Researcher: This site on aromatic ring hydroxylase sets a helical leucine among charged side chains, beside a glycine-containing loop. How does a nanobody cover the greasy part while satisfying its polar neighbours?

The target is: MGMIQELNEERVIELLKECKDPELGIDVWTLGLIYEIKVTSSAVKIKMTLTSPTCPFGQMMISEIKDRLKLSGGASEVDVELTFNPPWEPPTKVRTMLGI

The starting nanobody is: AVQLQASGGGFVQPGGSLRLSCAASGFDVSDGDMGWFRQAPGKEREFVSAITGSGGSAYYADSVKGRFTISRDNSKNTVYLQMNSLRAEDTATYYCAALVKNSRTYSRVTYWGQGTQVTVSS

Here is the predicted structure of the unmutated complex.
Amino acid sequence: MGMIQELNEERVIELLKECKDPELGIDVWTLGLIYEIKVTSSAVKIKMTLTSPTCPFGQMMISEIKDRLKLSGGASEVDVELTFNPPWEPPTKVRTMLGI
Amino acid sequence: AVQLQASGGGFVQPGGSLRLSCAASGFDVSDGDMGWFRQAPGKEREFVSAITGSGGSAYYADSVKGRFTISRDNSKNTVYLQMNSLRAEDTATYYCAALVKNSRTYSRVTYWGQGTQVTVSS
């Protein structure tokens, strides 16, 4: 057993919870923006959306996710697919947090 | 202000060695996750190696495992990349990066240093 934290789905989720939407101040995991996570050895594939197709921060958020998974997660390859199909539906918890 | 200064690049023959240094200011290197990326012309930036602040765990891209060693010297506030058995495909601009907590946002932010050129050619 190593002293390092293994790259797996649980670790990826921990790191995604540190990545916040700059307009809402809520992390991408809690917001329900993450549709799919696949981890194979040192590669991570993420399918995700944004709160709006016109969100001006989308590329910055994607870049932050990639950098964090590499620097802190031990991922050598990170692929992020952005999709709006289905469109984002805020989870019930998020609707309550935002008063919507 | 957080700053990262990378140095130690140069020209080397295949099979040779170089040591890159990333001197940090504005934070203690033991408090950040730090690492190296590289970018060759016409290619995307590629992860090379990282060392975590807590525990000092080291990670490596498959292409450099066994040849490169990342290390940290807290007294000099510096992270090193020892590159051995260098190959032509290691030719790239190497960038130091750090993931450090921003006291204003309570979230970690990535900082980048200037690149240092490594050229491996006979």
């Amino acid at each position: 057993m190593g002293m390092i934290q293994e790259l797996n789905e649980e670790r990826v989720i921990e790191l995604l919870k540190e990545c916040k939407d700059p307009e809402l101040g809520i992390d991408v995991w809690t917001l329900g923006l993450i549709y799919e996570i696949k981890v194979t050895s040192s590669a991570v594939k993420i399918k995700m959306t944004l709160t709006s197709p016109t969100c001006p921060f989308g590329q910055m958020m994607i870049s932050e996710i990639k950098d964090r998974l590499k620097l802190s997660g031990g991922a050598s390859e990170v692929d992020v697919e952005l999709t709006f199909n289905p469109p984002w539906e805020p989870p019930t918890k998020v609707r309550t947090m935002l008063g919507i | 202000a957080v700053q990262l200064q990378a140095s130690g690049g140069g020209f080397v023959q295949p099979g040779g060695s170089l040591r890159l240094s990333c001197a940090a200011s504005g934070f203690d290197v033991s408090d950040g996750d730090m690492g190296w990326f590289r970018q060759a012309p016409g290619k995307e930036r590629e992860f090379v190696s990282a060392i975590t602040g807590s525990g000092g765990s080291a990670y490596y891209a498959d292409s450099v495992k066994g040849r490169f060693t990342i290390s940290r010297d807290n007294s000099k506030n510096t992270v090193y990349l020892q590159m051995n058995s260098l190959r032509a495909e290691d030719t790239a601009t190497y960038y130091c990066a750090a993931l450090v907590k921003n006291s204003r946002t309570y979230s970690r932010v990535t900082y980048w240093g200037q690149g240092t050129q490594v050229t491996v050619s006979s």

Modeller: Initially, binder Phe37, Ala50 and Ala97 surround target Leu71, while binder Phe47 lies against target Lys70 and Ser76. Numbering is sequential along each chain, without an antibody scheme. All structures and binding outcomes here are computed, and none is measured. Each step modifies the best design so far, the parent sequence.

Researcher: Binder Arg108, in CDR3, forms a salt bridge with target Glu18 and hydrogen bonds with Ser72 and, through backbone, the like-charged Arg68. Does Arg108 to Tyr favour complex formation?

Modeller: It is strongly disfavoured in the prediction, and no reliable pose emerges. Losing the charge pair may be responsible.

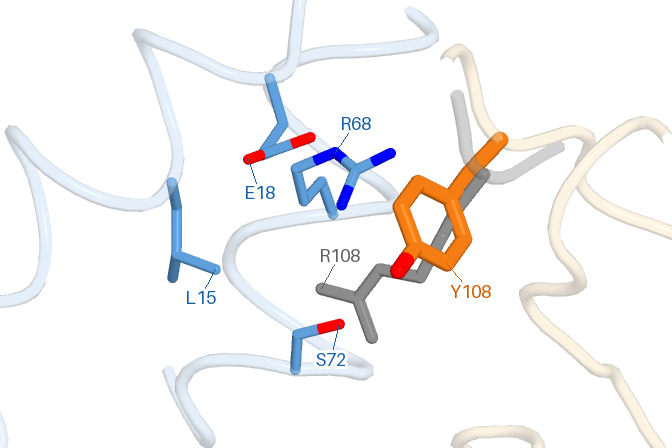
Arg108 to Tyr, with the old side chain gray, the new one orange, and target Leu15, Glu18, Arg68 and Ser72 blue. Each close-up shows one of several predicted models, with close polar atoms joined by dashes; the text counts only contacts that most of the models share.

Researcher: Binder Thr110, in CDR3, grazes target Asp67 and Leu71. Is Thr110 to Ile together with Arg108 to Tyr worth pursuing?

Modeller: No, predicted binding is far worse, with no dependable pose. Tyr108 does that alone, so the isoleucine's effect is unknown.

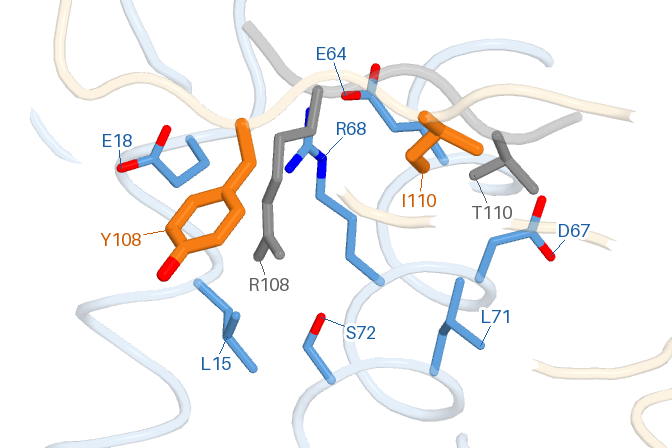
Arg108 to Tyr and Thr110 to Ile, with target Glu18, Asp67, Arg68 and Leu71.

Researcher: Does Arg108 to Leu, changing that same partner of target Glu18, hurt or help?

Modeller: It hurts predicted binding greatly, leaving the placement uncertain. Like tyrosine, leucine cannot form a salt bridge, which suggests that charge matters here.

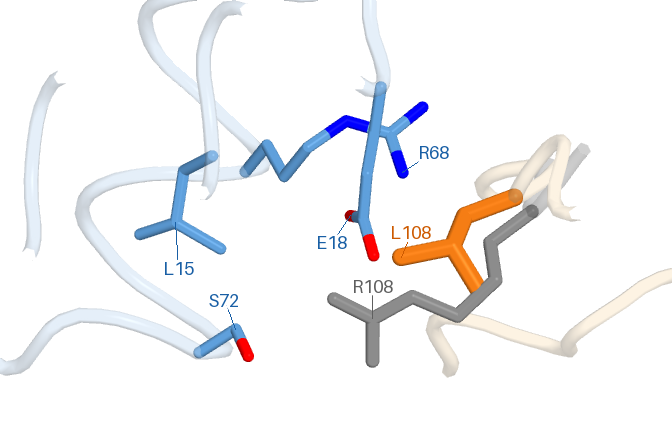
Arg108 to Leu, overlaid on the parent pose, with target Glu18, Arg68 and Ser72.

Researcher: With Thr110 to Arg, beside target Asp67 and Leu71, is binding tighter or looser?

Modeller: Much looser, as modelled, and without a convincing pose. Arginine could pair with target Asp67, but its bulk or repulsion from target Arg68 may outweigh that.

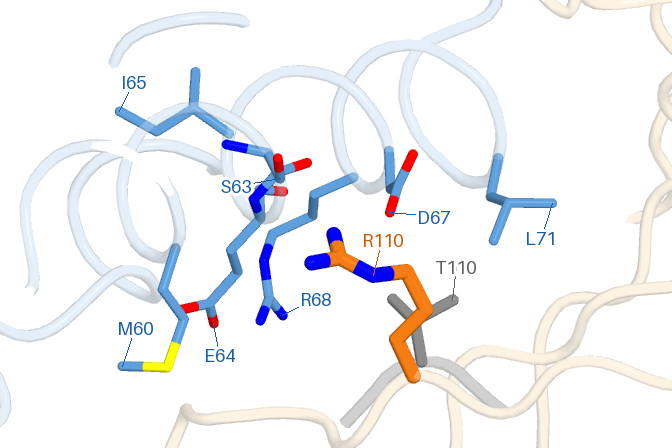
Thr110 to Arg, overlaid on the parent pose, with target Glu64, Asp67, Arg68 and Leu71.

Researcher: Binder Ala58, in CDR2, brushes target Ile4, and binder Tyr106, in CDR3, has no consistent contact. Would Ala58 to Gln with Tyr106 to Asn raise or lower binding?

Modeller: The pair is expected to raise it, and both join the parent sequence. Gln58 only skims target Met3 and Ile4, while binder Tyr59 gains contact with target Gly73. These small changes hardly explain the gain, and neither replacement can be credited alone.

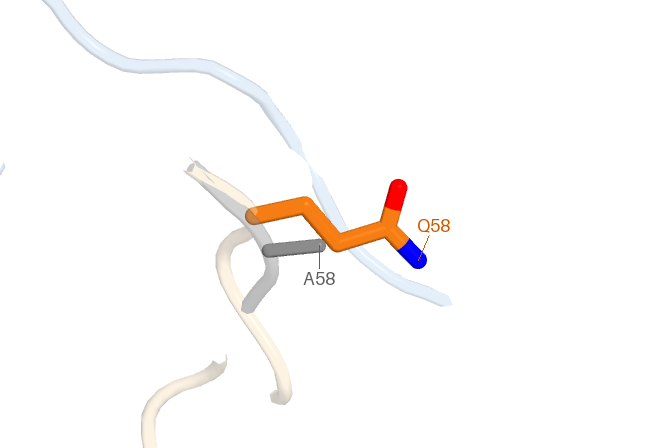
Ala58 to Gln, with no target residue near enough to draw.

Researcher: Binder Gly35, in CDR1, lightly touches target Leu71. Does Gly35 to Asp favour the complex?

Modeller: The prediction strongly disfavours it and settles on no clear pose. A carboxylate here probably crowds the leucine and sheds water without compensation.

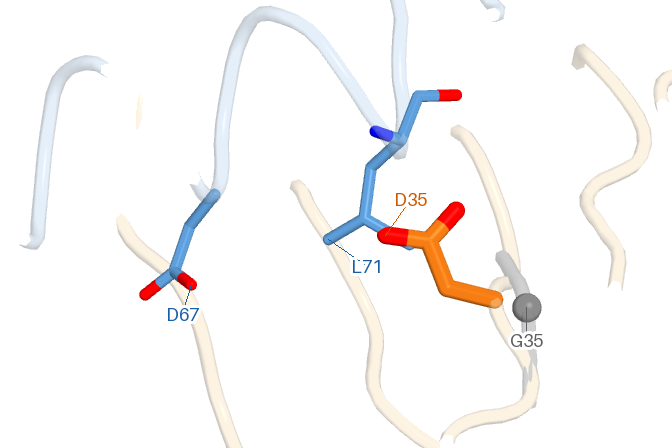
Gly35 to Asp, overlaid on the parent pose, with target Asp67 and Leu71.

Researcher: Binder Tyr59, in CDR2, rests on target Gly73 and Gly74. Is Tyr59 to Leu worth pursuing?

Modeller: No, computed binding is far worse and the pose unreliable. Glycines leave their backbone exposed, and a flat ring probably covers it better than a branched chain.

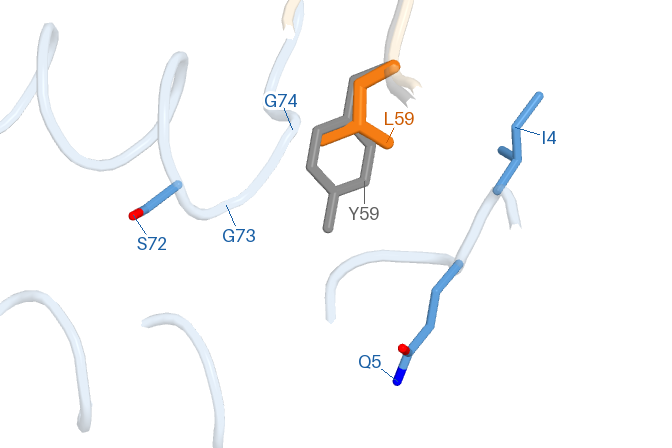
Tyr59 to Leu, overlaid on the parent pose, with target Gln5, Gly73 and Gly74.

Researcher: Binder Arg108 still pairs with target Glu18, and lies near the positive target Arg11 and Arg68. Does Arg108 to Asp hurt or help?

Modeller: It helps predicted binding and enters the parent sequence. Asp108 lies against target Arg68 in a salt bridge, although target Glu18 and Glu64 are close. Binder Asp33 and Thr52 gain contacts with target Leu71 and Ser72 respectively, and binder Thr110 hydrogen-bonds to target Asp67. Either charge can thus find a partner, unlike tyrosine or leucine, but attracting Arg68 seems the better arrangement.

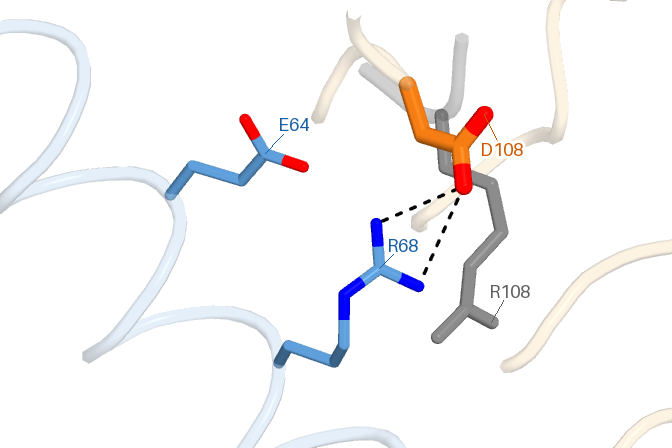
Arg108 to Asp, with the old binder overlaid on the new pose beside target Glu64 and Arg68.

Researcher: Binder Gly55, in CDR2, just reaches target Met3. Does Gly55 to Asp make binding tighter or looser?

Modeller: Tighter in the prediction, so it is carried forward. Asp55 only grazes target Gly2. Elsewhere, binder Phe47 meets target Ala75, binder Gln58 settles against target Ile4, and binder Lys65 forms a salt bridge with target Glu6. The benefit may therefore be indirect.

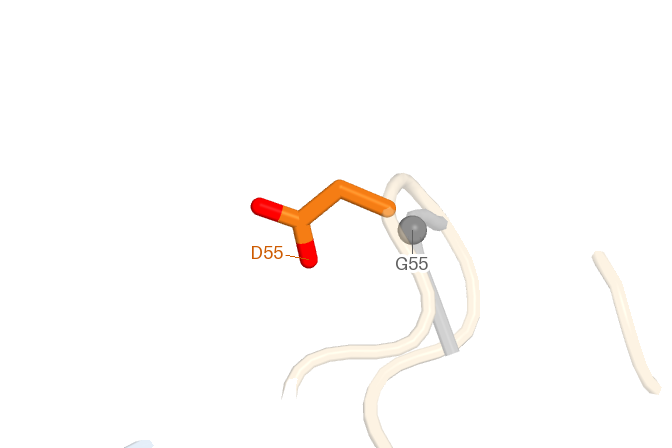
Gly55 to Asp, with no target residue within drawing range.

Researcher: Binder Tyr59 now covers target Gln5, Gly73 and Gly74. Would Tyr59 to Asn raise or lower binding?

Modeller: It is expected to lower it sharply. In a shifted pose, Asn59 hydrogen-bonds to the backbone of target Lys70 and Ala75, and binder Arg45 pairs with target Asp67. However, binder Phe47 loses target Gly74 and Ala75, and binder Thr52 loses target Ser72. As with leucine, the missing ring is the likely cost.

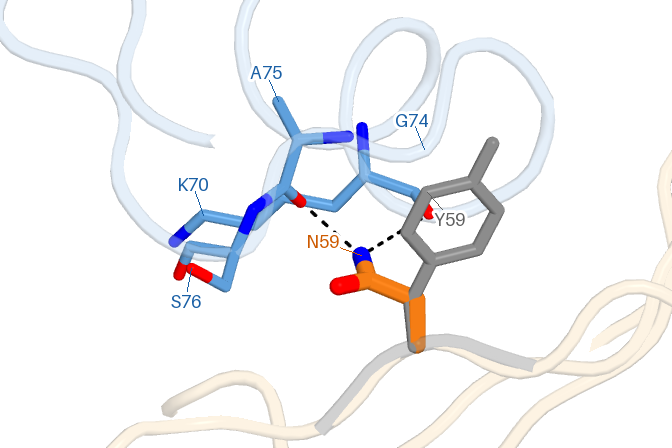
Tyr59 to Asn, with the old binder overlaid on the new pose beside target Lys70, Gly74, Ala75 and Ser76.

Researcher: Binder Asp33, in CDR1, touches target Leu71 and hydrogen-bonds to target Ser72. Does Asp33 to Asn favour association?

Modeller: Predicted association is heavily disfavoured, with no trustworthy pose. The two are similar in size, so the serine hydroxyl may prefer a charged acceptor to an amide.

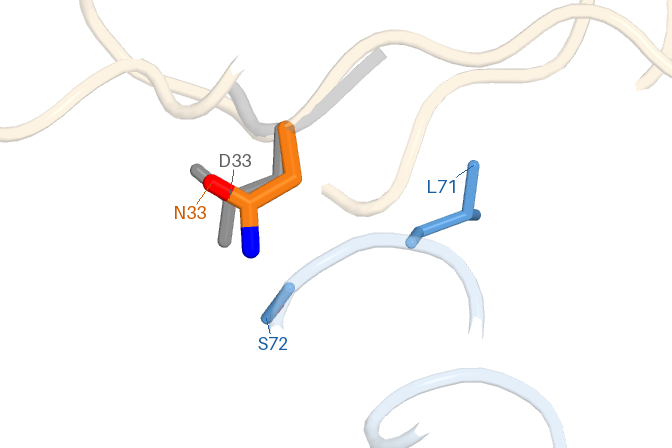
Asp33 to Asn, overlaid on the parent pose, with target Leu71 and Ser72.

Researcher: Binder Leu99, in CDR3, lies against target Arg68 and Leu71. Is Leu99 to Tyr worth pursuing alongside Asp33 to Tyr, at the contact with target Ser72?

Modeller: No, modelled binding is far worse and the placement unresolved. Two rings may crowd the helix, and the carboxylate is gone, but the effects cannot be separated.

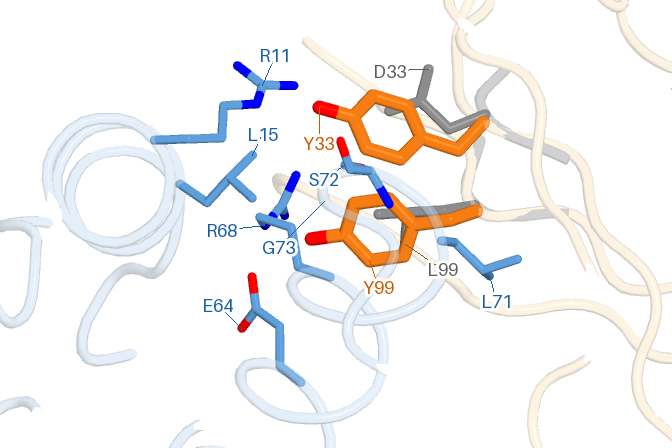
Leu99 to Tyr and Asp33 to Tyr, overlaid on the parent pose, with target Arg68, Leu71 and Ser72.

Researcher: Does Gly35 to Leu, at that light contact with target Leu71, hurt or help?

Modeller: It severely hurts predicted binding, and no firm pose appears. Since greasy and charged side chains both fare badly, space is probably the constraint.

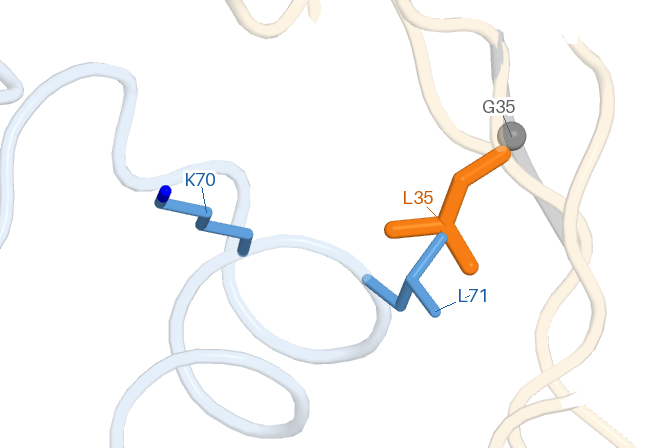
Gly35 to Leu, overlaid on the parent pose, with target Lys70 and Leu71.

Researcher: Binder Asp108 both nestles against target Arg68 and pairs with its charge. With Asp108 to Glu, is binding tighter or looser?

Modeller: Looser, as computed. The salt bridge survives, but the close packing goes, as does binder Asn106's contact with target Lys20. The extra methylene may hold the charge in a less suitable position.

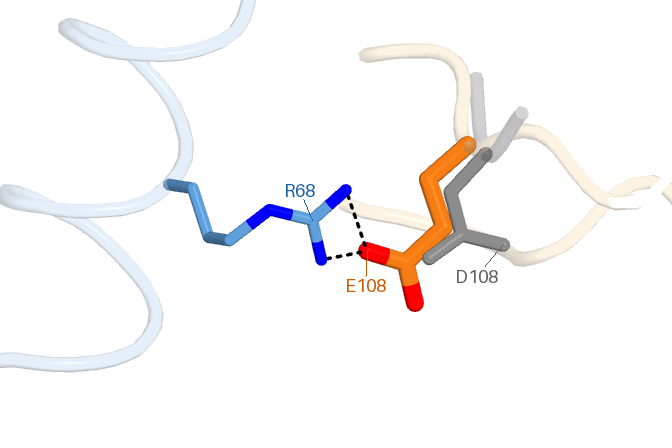
Asp108 to Glu, with target Arg68.

Researcher: Binder Gln58 touches target Ile4 and forms backbone-to-backbone hydrogen bonds with target Met3 and Gln5. Would Gln58 to Phe raise or lower binding?

Modeller: It is predicted to lower it. Phe58 contacts target Gly2, Met3 and Ile4 but loses the backbone bond to Gln5. Binder Ser57 gains a hydrogen bond to that glutamine, and binder Asn106 trades target Lys20 for Pro22 and Gly25. Binder Lys65 loses target Glu6, and binder Phe47 loses target Ala75. The added packing apparently does not repay these losses.

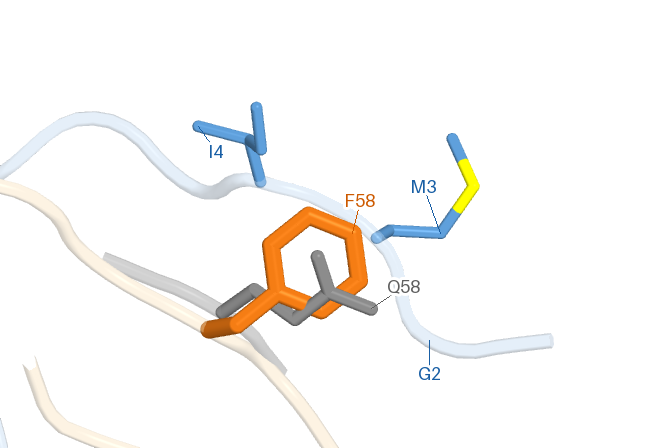
Gln58 to Phe, with target Gly2, Met3 and Ile4.

Researcher: Binder Gly35 and Leu99 both border target Leu71. Does Gly35 to Val with Leu99 to Phe favour the complex?

Modeller: It is strongly disfavoured in the model, with no credible pose. Crowding would fit the other replacements of Gly35, though either change could be responsible.

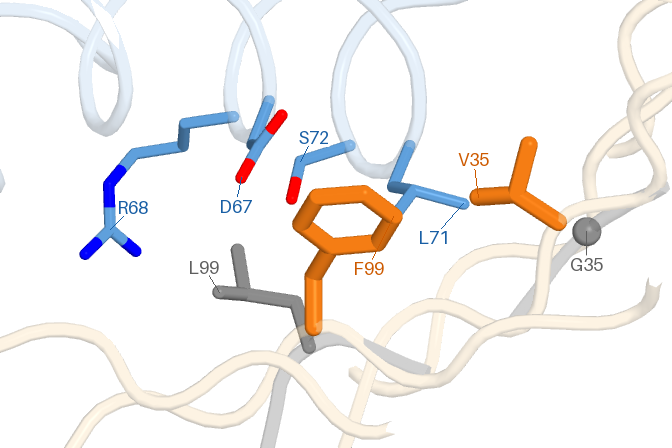
Gly35 to Val and Leu99 to Phe, overlaid on the parent pose, with target Asp67, Arg68 and Leu71.

Researcher: Is Leu99 to Glu worth pursuing, where the leucine meets target Arg68 and Leu71?

Modeller: No, predicted binding is far worse, and the pose is uncertain. Glutamate might pair with the arginine, but nonpolar cover for target Leu71 seems to matter more.

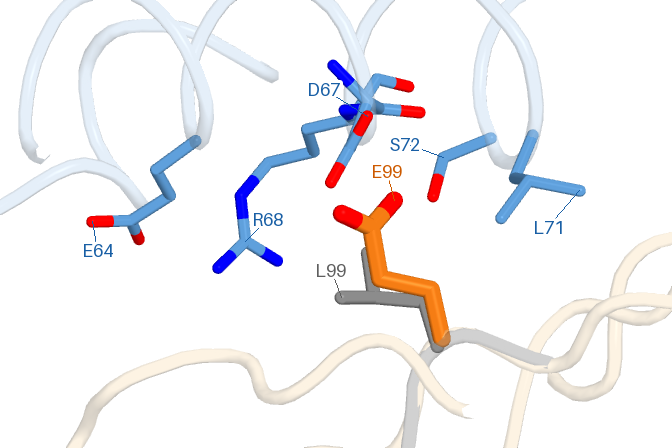
Leu99 to Glu, overlaid on the parent pose, with target Glu64, Asp67, Arg68 and Leu71.

Researcher: Which design is best overall?

Modeller: The one carrying Gly55 to Asp, Ala58 to Gln, Tyr106 to Asn and Arg108 to Asp. It is predicted to bind far better than the start, with a confidently modelled interface.

Its sequence is: AVQLQASGGGFVQPGGSLRLSCAASGFDVSDGDMGWFRQAPGKEREFVSAITGSDGSQYYADSVKGRFTISRDNSKNTVYLQMNSLRAEDTATYYCAALVKNSRTNSDVTYWGQGTQVTVSS

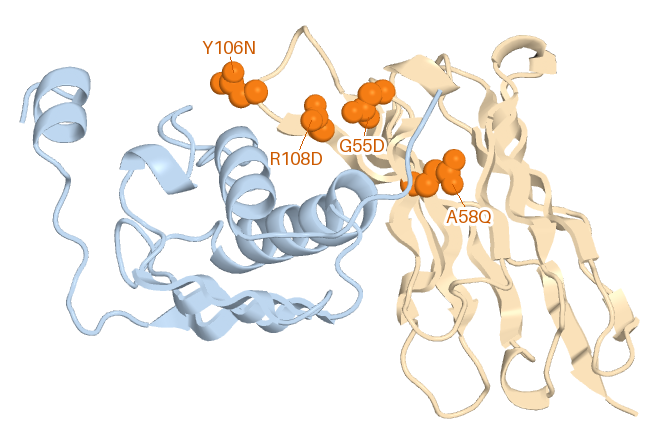
The final complex, with the target pale blue, the binder pale orange, and side chains differing from the start as orange spheres.

Researcher: What does this target want from a binder?

Modeller: The predictions favour a snug nonpolar pocket for target Leu71, formed by binder Phe37, Ala50, Ala97 and Leu99, with Gly35 leaving room. Around it, they favour short carboxylates, binder Asp33 for target Ser72 and binder Asp108 for target Arg68, plus binder Thr110's hydrogen bond to target Asp67. The rings of binder Phe47 and Tyr59 cover the loop after the helix, while binder Gln58 and Lys65 engage the target's N-terminal stretch. Binder Asp55 is favoured despite little direct contact.

They argue against enlarging binder Gly35, neutralising Asp33, charging Leu99, removing the ring at 59, or placing phenylalanine at 58 or arginine at 110. At binder position 108, they disfavour hydrophobic side chains and prefer aspartate to both arginine and the longer glutamate.